# Fitting an antibody to the β-sheet of an HPr family protein

An exposed β-sheet poses a mixed chemical problem: its edge offers backbone hydrogen bonds, while its face sets hydrophobic side chains beside charged ones. Here the sheet belonged to an HPr family phosphocarrier protein from Bacillaceae, and the binder was an antibody Fv.

Target sequence: MKVIQSKSFTYKEPINLEKVYQLFNKVKSYQSNLFLCKNGLFTKGKTLVSLVSFFLTLRKGDSFVLILEGIDADQAVEVLADF

Starting design: VH: QVQLVQSGAEVKKPGSSVKVSCKASGGSIRNSVIGWVRQAPGQGLEWVGSVLPVFGMANYARKFQGRVTITADKSSNIAYMELTSLRFEDTAVYYCARSALEYEGGRYEPITSGFDVWGQGTTVTVSS VL: QSALTQPPSASGSPGQSVTISCTGTYNDGGRLDDVSWYQQHAGKVPKLMIFEDSKRPSGVPDRFSGSKSGNTASLTVSGLQAEDEADYYCSSLGDTILYWVFGGGTKLTVL

Predicted starting complex, target first:
């Protein structure tokens, strides 16, 4: 069964590219799709560029959501535990 | 008892656009997949696209990519489907339908894997 | 190309059983997933008869049953009645919970 796992975050400090790259690569090992959402605006996290572009729109204090969707989303969500 | 009520019939010229609305009552669409399914005269059901309003997540059938936009307004409990560059073959009844998700602790799981509530349909006729 | 294949028609006499098949293609990663079946009478909106391959919504008689084996799903209508005459569509989830495909439909005639 395909499910959605989501985790909310508050953006506190500028995220470096290394952390974005690690997120991208870890998620890529799963069948789940990564999505990013801020204030109802959603972005597919298919490419590193799309991830970087999303994080560049954030300001300190912004809330955002990382979303994993797929048959292995319950396992893939562990990638978000230390993010 | 969620009900879906769609906007009225439309007659459009080729090359124009149409925007069909789907208003839910008796429950929120926030945690539901709202799908759009069309049926041309004498033809079968064809999935156009879907949206999950809580995140604004949408996906579309390949043949409609670039011509369709499906959105939802959570505050008004209305979903929309806009189809542009209309052609004669876009003449069809357009249905909205919903598949509810169960929410717990950041996790969303389908209650049914199918569309269990359907709107009455909106006839879109493309004619010159 | 990623269409689900159904026979265009099926028929049976009252009291008999009829089985309608639904076969996925492999072209689009297209293993069947969470198959649903819809009944549509002429001029009416579709009605969900089966979800999650074999589950029935409340109010659907148990003479409607669904199954899936490999990349083929089946709807069986037992104890066929005149009101079962309708078009039947299978559907499957695609790669995401937001992606759906429908079969071409089967016209069921009660003889």
């Amino acid at each position: 069964m395909k499910v959605i796992q989501s985790k909310s975050f508050t953006y506190k400090e500028p995220i470096n590219l290394e952390k974005v790259y690690q997120l991208f690569n870890k998620v890529k090992s799963y069948q789940s799709n990564l999505f990013l959402c801020k204030n109802g605006l959603f972005t597919k996290g298919k490419t590193l560029v799309s991830l970087v572009s999303f994080f560049l729109t954030l300001r300190k204090g912004d809330s955002f959501v990382l979303i994993l969707e797929g048959i292995d989303a319950d396992q893939a969500v562990e990638v978000l535990a230390d993010f | 008892q969620v009900q879906l009520v769609q906007s009225g019939a439309e007659v459009k010229k080729p090359g124009s656009s149409v925007k069909v609305s789907c208003k839910a009552s008796g429950g929120s669409i926030r945690n539901s997949v709202i799908g759009w399914v069309r049926q041309a005269p004498g033809q079968g059901l064809e999935w156009v696209g879907s949206v999950l309003p809580v995140f604004g997540m949408a996906n579309y059938a390949r043949k409609f990519q670039g011509r369709v936009t499906i959105t939802a307004d959570k505050s008004s409990n209305i979903a929309y489907m806009e189809l542009t560059s209309l052609r004669f073959e876009d003449t069809a009844v357009y249905y909205c339908a919903r598949s509810a998700l169960e929410y717990e602790g950041g996790r969303y799981e389908p209650i049914t894997s199918g569309f269990d509530v359907w709107g009455q349909g909106t006839t879109v006729t493309v004619s010159s | 190309q990623s269409a689900l294949t159904q026979p265009p028609s099926a028929s049976g006499s009252p009291g008999q059983s009829v089985t309608i098949s639904c076969t996925g293609t492999y072209n689009d990663g297209g293993r069947l997933d969470d198959v649903s079946w819809y009944q549509q009478h002429a001029g009416k909106v579709p009605k969900l008869m089966i979800f999650e391959d074999s589950k029935r919504p409340s109010g659907v008689p148990d003479r409607f049953s669904g199954s899936k084996s490999g990349n083929t799903a089946s709807l069986t209508v037992s104890g066929l009645q005149a009101e079962d005459e309708a078009d039947y569509y299978c559907s499957s989830l695609g790669d995401t919970i937001l992606y759906w495909v429908f079969g071409g439909g089967t016209k069921l005639t009660v003889l």

All structures and outcomes were computed rather than measured, each effect being read from a comparison of predicted interfaces. The prefixes H: and L: mark the antibody's heavy and light chains, and unprefixed residues are the target's. Numbering runs sequentially along each chain.

At the start, CDR-H3 paired its backbone with Ile4 and Ser6, CDR-H2 lay against Phe35, Phe42 and Ile67, and the light chain reached Met1, Lys2, Ile4 and Glu69. Each round applied two swaps to the current lead and was judged against it.

## Round 1

The opening swaps were H:glutamate 109 to lysine and L:tryptophan 100 to phenylalanine. The glutamate, in CDR-H3, had touched Met1 and Val3, while the CDR-L3 tryptophan had no steady target partner.

The variant ranked about the same and was not kept. H:Lys109 touched only Val3, L:Phe100 made no lasting contact, and H:Met57 left Ile67. Charge at H:109 seemed to matter little.

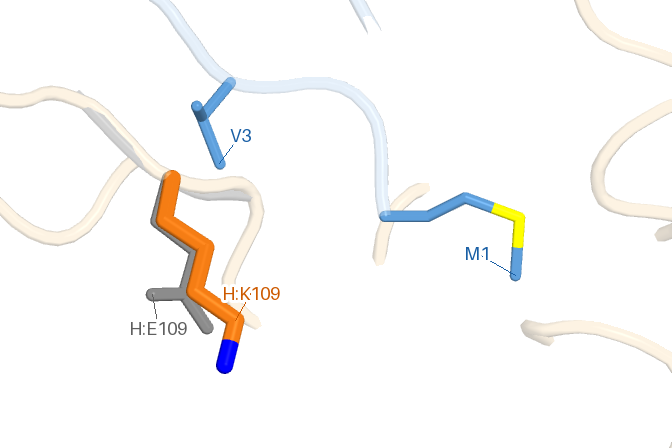
H:glutamate 109 to lysine, with the old side chain gray, the new one orange, and the target's Met1 and Val3 blue. Here and below, any dashes link polar atoms that lie close in one sampled model; only those that persist from model to model count as bonds in the text.

## Round 2

Both swaps fell in CDR-H3: H:glycine 106 to histidine and H:proline 110 to glutamate. The glycine's backbone had hydrogen-bonded to Ser6, and the proline had rested on Met1.

Predicted binding was far weaker, with no reliable pose. Glycine permits unusual backbone angles and proline restricts them, so either replacement could have reshaped the loop.

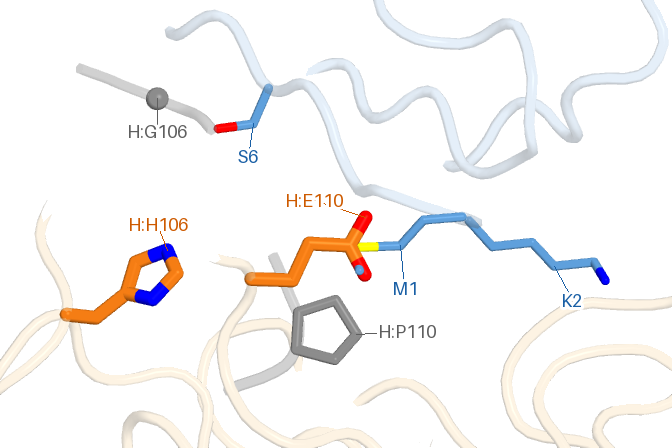
H:glycine 106 to histidine and H:proline 110 to glutamate, overlaid on the earlier pose beside Met1, Lys2 and Ser6.

## Round 3

H:serine 99 to aspartate was paired with L:aspartate 33 to alanine. The CDR-H3 serine had no regular target contact, whereas the CDR-L1 aspartate had formed a salt bridge with Lys2.

This design ranked far worse and could not be placed with confidence. Depriving Lys2 of its counter-charge was one plausible cause, and adding a charge at the base of CDR-H3 was another.

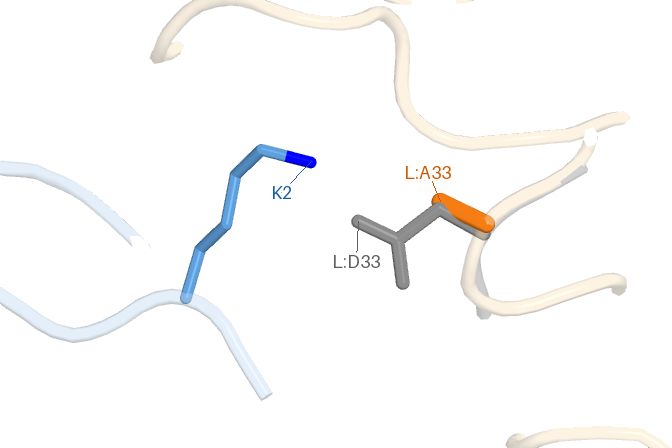
L:aspartate 33 to alanine, overlaid on the earlier pose beside Lys2.

## Round 4

Next came H:leucine 52 to proline and H:tyrosine 108 to phenylalanine. The CDR-H2 leucine had grazed Ile4, which the tyrosine held through both packing and a backbone hydrogen bond.

The modelled interaction became much weaker, and the pose was uncertain. Phenylalanine retains the ring and backbone of tyrosine, which cast suspicion on the proline, although the missing hydroxyl could also have mattered.

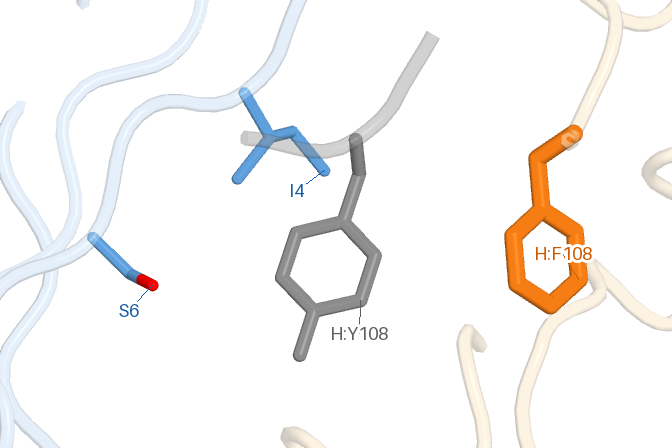
H:tyrosine 108 to phenylalanine, overlaid on the earlier pose beside Ile4 and Ser6.

## Round 5

This round combined H:valine 33 to isoleucine with H:phenylalanine 55 to proline. The CDR-H1 valine had lacked a steady contact, and the CDR-H2 phenylalanine had leaned on Ile67.

The variant ranked better and became the current lead. H:Ile33 reached Met1, and H:Pro55 settled on Val65. H:Asn59, H:Pro110 and H:Ser113 gained contacts, while H:Met57 left Phe35 and H:Glu109 left Met1 and Val3. Proline may have steadied the CDR-H2 turn, but the longer isoleucine could equally have helped.

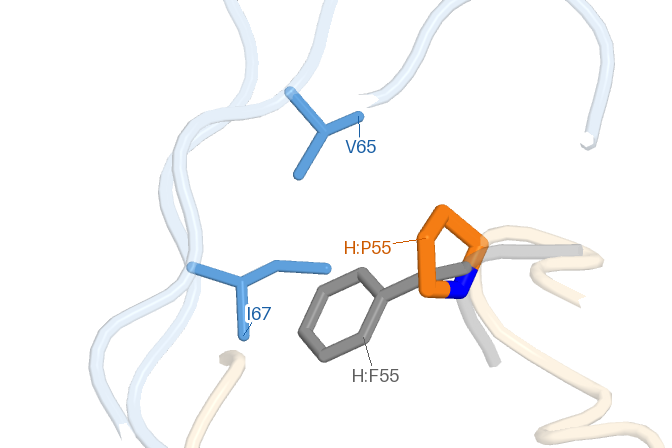
H:phenylalanine 55 to proline beside Val65 and Ile67, with the old binder overlaid on the new pose.

## Round 6

H:glycine 56 to proline accompanied a repeat of H:tyrosine 108 to phenylalanine. The glycine had brushed Gly40, and the tyrosine still held Ile4.

Predicted binding was much weaker, and no dependable pose emerged. Proline may have distorted a turn that needed glycine. Because H:Phe108 had again arrived with a CDR-H2 proline, its own effect remained unresolved.

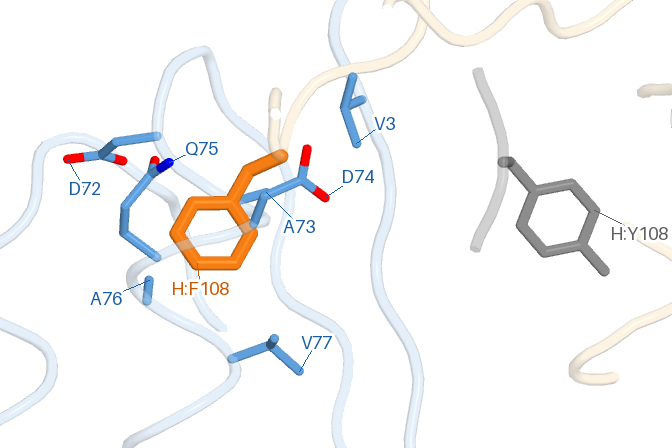
H:tyrosine 108 to phenylalanine, overlaid on the earlier pose with Val3 and Asp72 through Val77.

## Round 7

The swaps were H:proline 55 to serine and H:glycine 106 to proline, replacing residues that had touched Val65 and bonded to Ser6, respectively.

The design ranked far worse, and its placement was unreliable. Proline lacks an amide hydrogen and restricts the backbone, which probably suited pairing with Ser6 poorly. Serine also offered Val65 less nonpolar surface.

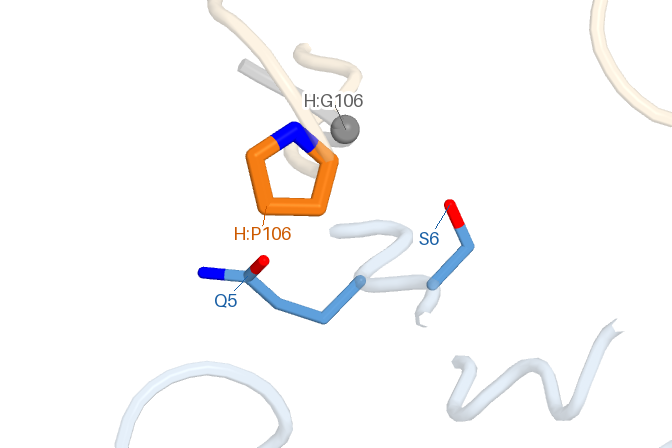
H:glycine 106 to proline beside Gln5 and Ser6.

## Round 8

H:proline 110 to tyrosine came with L:aspartate 34 to glutamate. The proline had covered Met1, Lys2 and Val3, and the CDR-L1 aspartate had hydrogen-bonded to the backbone of Met1.

This variant was expected to be a weaker binder. H:Tyr110 bonded to the Lys2 backbone and lay against Lys2 and Ile4, while L:Glu34 only skimmed Lys2. The light chain gained polar links to Lys2 and Lys44, but H:Ile33, H:Ser113 and L:Leu93 all left Met1. The losses around Met1 may have outweighed the gains.

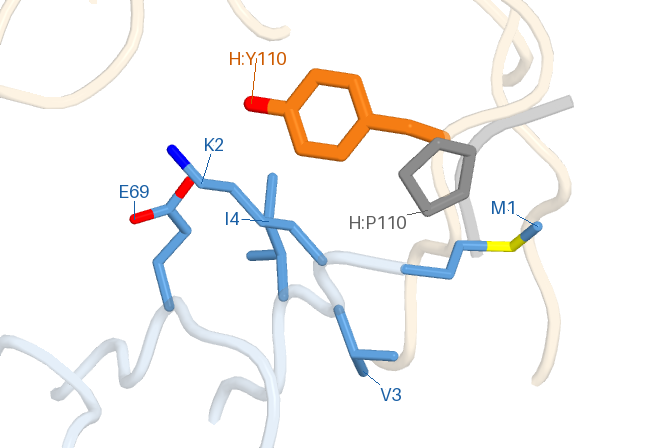
H:proline 110 to tyrosine beside Met1 through Ile4 and Glu69.

## Round 9

This round introduced H:methionine 57 to valine and L:threonine 96 to serine. The methionine had lain on Cys37, Phe42 and Ile67, while the CDR-L3 threonine had scarcely reached Phe35 and Phe42.

The modelled interaction grew stronger, and both swaps were carried forward. In a shifted pose, H:Val57 kept the methionine's partners and added Val65, and L:Ser96 closed onto both phenylalanines. L:Leu98 met Phe42, L:Ile97 bonded to Glu69 and L:Asp33 paired with Lys2, although some heavy-chain packing on Met1 and Lys2 disappeared. One or both smaller side chains probably let the loops sit closer to the sheet.

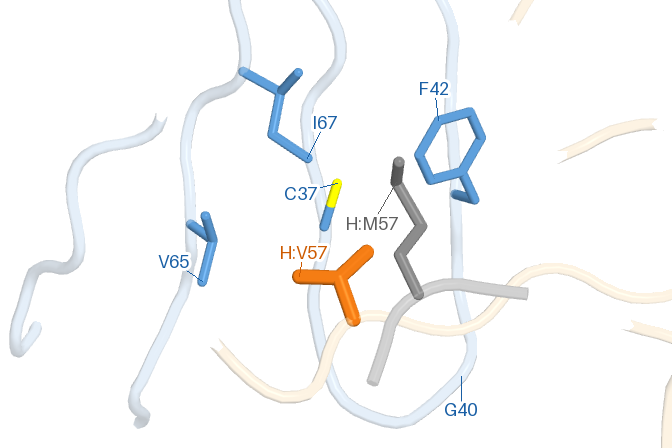
H:methionine 57 to valine among Cys37, Gly40, Phe42, Val65 and Ile67.

## Round 10

The light chain received L:aspartate 34 to isoleucine and L:leucine 93 to glutamate. Neither old residue had a persistent target contact in the current lead.

Predicted binding was stronger, and this design took over as the current lead. L:Glu93, in CDR-L3, replaced L:Asp33 as the salt-bridge partner of Lys2, and L:Asp95 gained a bridge to Lys44. These pairings apparently outweighed any repulsion between L:Glu93 and nearby Glu69. L:Ile34 found no steady partner, though an indirect contribution was possible.

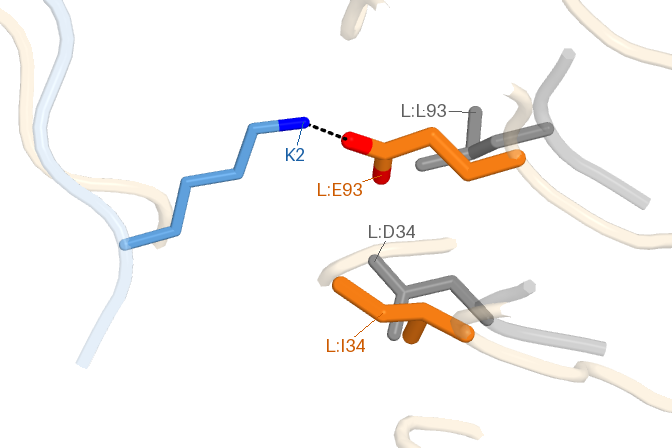
L:leucine 93 to glutamate and L:aspartate 34 to isoleucine, shown with Lys2.

## Round 11

Two CDR-L3 neighbours changed: L:aspartate 95 to glutamine and L:serine 96 to asparagine. The aspartate had paired with Lys44, and the serine had touched Phe35 and Phe42 while hydrogen-bonding to Glu69.

The result ranked far worse. L:Gln95 merely grazed Phe35, and L:Asn96 kept the aromatic contacts without the Glu69 bond. The loss of either polar link could have been responsible, even though L:Asp33 regained Lys2.

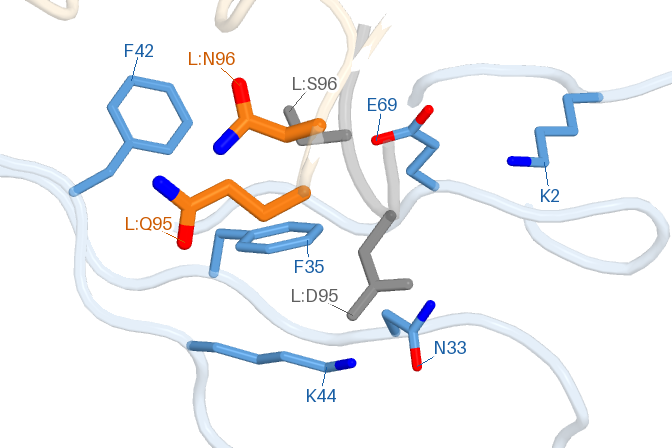
L:aspartate 95 to glutamine and L:serine 96 to asparagine near Phe35, Phe42, Lys44 and Glu69.

## Round 12

H:glycine 106 to serine was tried with L:leucine 98 to isoleucine. The glycine had bonded to Ser6, and the leucine had rested against Phe42.

A much weaker binder was expected from this pair. H:Ser106 still bonded to Ser6 and added a hydrogen bond to Gln5, but L:Ile98 lost Phe42. In addition, H:Val57 left Val65, H:Pro110 left Ile4, and Lys2 passed from L:Glu93 back to L:Asp33. The extra bond seemed poor compensation for this wider disturbance.

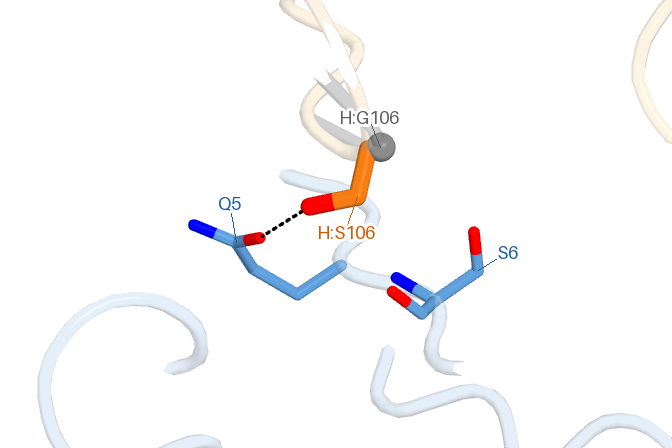
H:glycine 106 to serine beside Gln5 and Ser6.

## Round 13

The next pair was H:glycine 106 to threonine, again opposite Ser6, and L:isoleucine 97 to phenylalanine. The isoleucine had touched Lys2 and Ile4 and bonded through its backbone to Glu69.

The modelled interaction weakened sharply. H:Thr106 bonded to Gln5 and retained backbone pairing with Ser6. L:Phe97 spread across Ile4, Phe35, Phe42, Ile67 and Glu69, but its backbone bond was gone and L:Ser96 lost both phenylalanines. The ring may have crowded out its neighbour, and threonine may have strained CDR-H3.

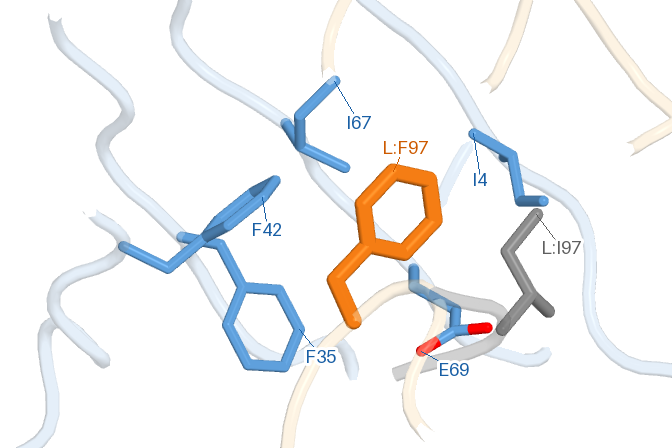
L:isoleucine 97 to phenylalanine among Ile4, Phe35, Phe42, Ile67 and Glu69, with the old binder overlaid on the new pose.

## Round 14

H:arginine 107 to tryptophan was joined by L:leucine 32 to phenylalanine. The arginine had stretched along Val3 and Gln5 to a salt bridge with Asp74, while the CDR-L1 leucine had no stable contact.

Predicted binding fell steeply. H:Trp107 touched the same residues without the salt bridge, H:Gly106 lost its bonds to Ser6, and L:Phe32 gained no partner. Arginine had probably supplied both a charge pair and support for the adjacent strand pairing.

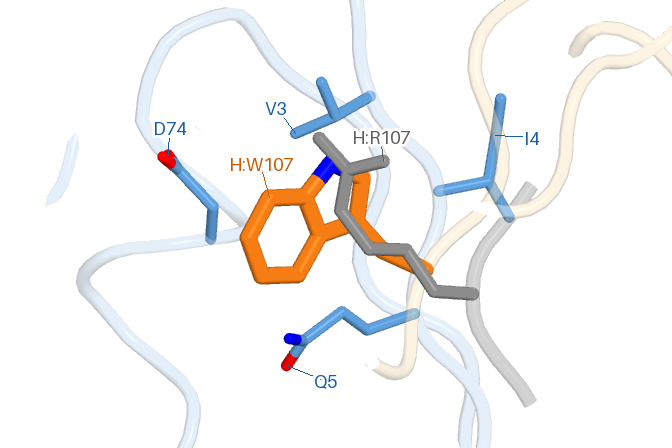
H:arginine 107 to tryptophan beside Val3, Ile4, Gln5 and Asp74.

## Round 15

The swaps were H:alanine 58 to valine and L:aspartate 95 to asparagine. The CDR-H2 alanine had lightly touched Phe42, and the aspartate had bridged to Lys44.

This design ranked much worse. H:Val58 bonded to the Gly40 backbone and met Leu41, but L:Asn95 held Lys44 only through a backbone hydrogen bond. The L:Glu93 bridge to Lys2 also vanished, along with some packing on Val65 and Ile4. As in round 11, removing the charge at L:95 was a likely but unisolated cause.

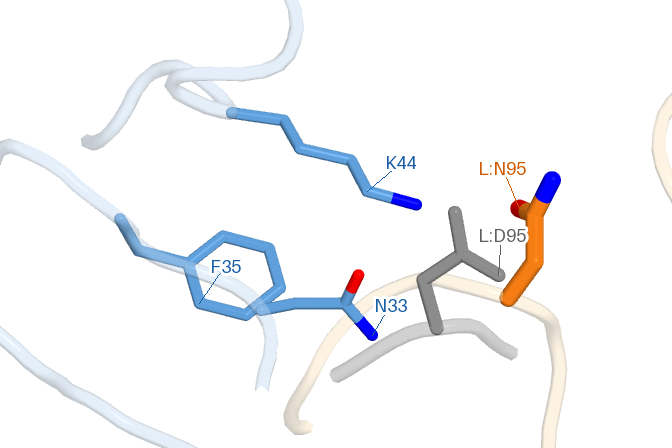
L:aspartate 95 to asparagine beside Asn33, Phe35 and Lys44.

## Round 16

Two starting residues returned through H:proline 55 to phenylalanine and L:serine 96 to threonine. The proline had sat on Val65, and the serine had engaged Phe35, Phe42 and Glu69.

The variant was expected to bind far more weakly. H:Phe55 reached Ser6, Val65 and Ile67, but H:Val57 lost the latter two and H:Asn59 lost Phe42. L:Thr96 retained only Phe35. The added bulk appeared to undo the close fit of rounds 5 and 9.

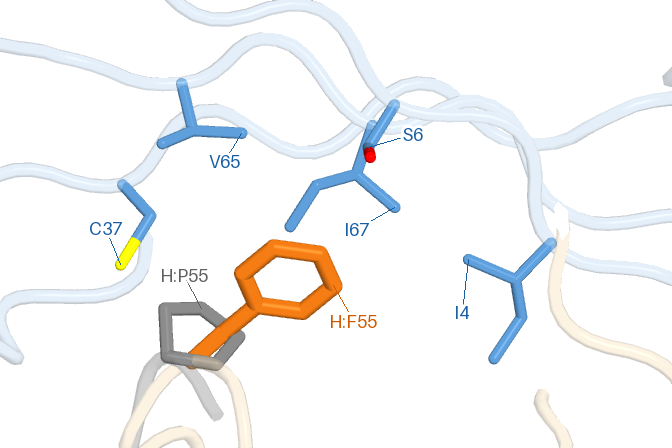
H:proline 55 to phenylalanine near Ser6, Val65 and Ile67, with the old binder overlaid on the new pose.

## Round 17

H:proline 55 to leucine was combined with L:isoleucine 97 to histidine. The proline had contacted Val65, and the isoleucine Lys2, Ile4 and Glu69.

The modelled interaction was far weaker. H:Leu55 only brushed Ser6 and Val65, and L:His97 kept Ile4 and the Glu69 bond but lost Lys2. H:Val57, H:Pro110 and L:Glu93 parted from Val65, Ile4 and Lys2, respectively. Either new shape could have unsettled the fit.

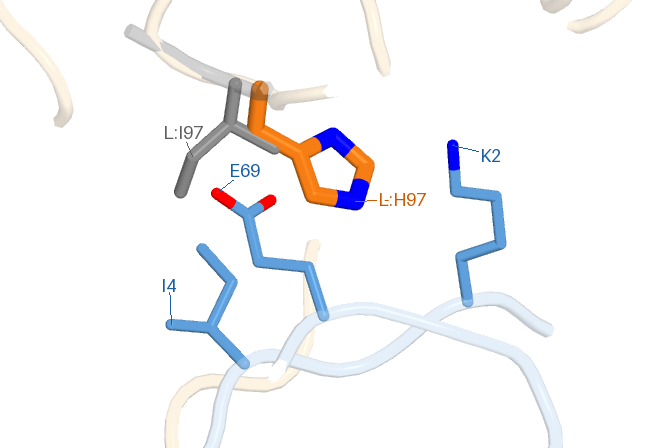
L:isoleucine 97 to histidine beside Lys2, Ile4 and Glu69.

## The resulting design and its lessons

The design from round 10 was the best overall, ranking far better than the start and having a confidently predicted interface. It carried H:Ile33, H:Pro55, H:Val57, L:Ile34, L:Glu93 and L:Ser96.

Final design: VH: QVQLVQSGAEVKKPGSSVKVSCKASGGSIRNSIIGWVRQAPGQGLEWVGSVLPVPGVANYARKFQGRVTITADKSSNIAYMELTSLRFEDTAVYYCARSALEYEGGRYEPITSGFDVWGQGTTVTVSS VL: QSALTQPPSASGSPGQSVTISCTGTYNDGGRLDIVSWYQQHAGKVPKLMIFEDSKRPSGVPDRFSGSKSGNTASLTVSGLQAEDEADYYCSSEGDSILYWVFGGGTKLTVL

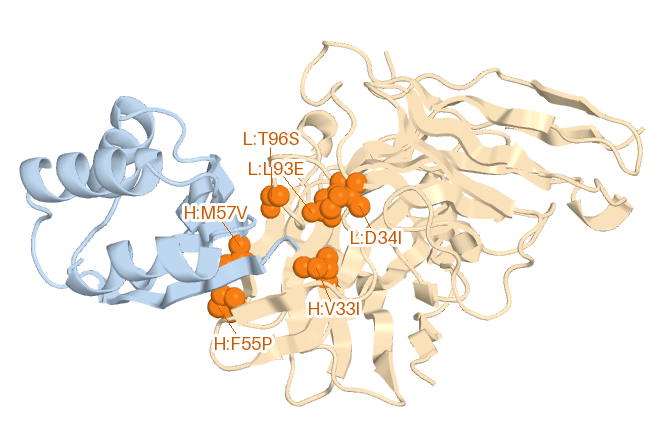
The final complex, with the target pale blue, the binder pale orange, and side chains that differ from the start as orange spheres.

Because swaps came in pairs, preferences at single positions remained inferences. Along the sheet's edge, the predictions favored an intact CDR-H3, with H:Gly106 and H:Tyr108 paired to the backbones of Ser6 and Ile4, H:Arg107 bridging to Asp74, and H:Pro110 against Ile4.

Over the hydrophobic face they favored compact side chains: H:Pro55 on Val65, H:Val57 among Cys37, Phe42, Val65 and Ile67, and L:Ser96 on Phe35 and Phe42 with a hydrogen bond to Glu69. Aliphatic L:Ile97 and L:Leu98 completed the packing, while acidic residues at L:93 and L:95 matched Lys2 and Lys44.

The predictions argued against replacing H:Gly106, removing the charge at H:107 or L:95, placing proline at H:52 or H:56, and enlarging H:55, L:96 or L:97. Larger side chains often gained contacts at their neighbours' expense, and the favored designs instead combined close packing with paired charges.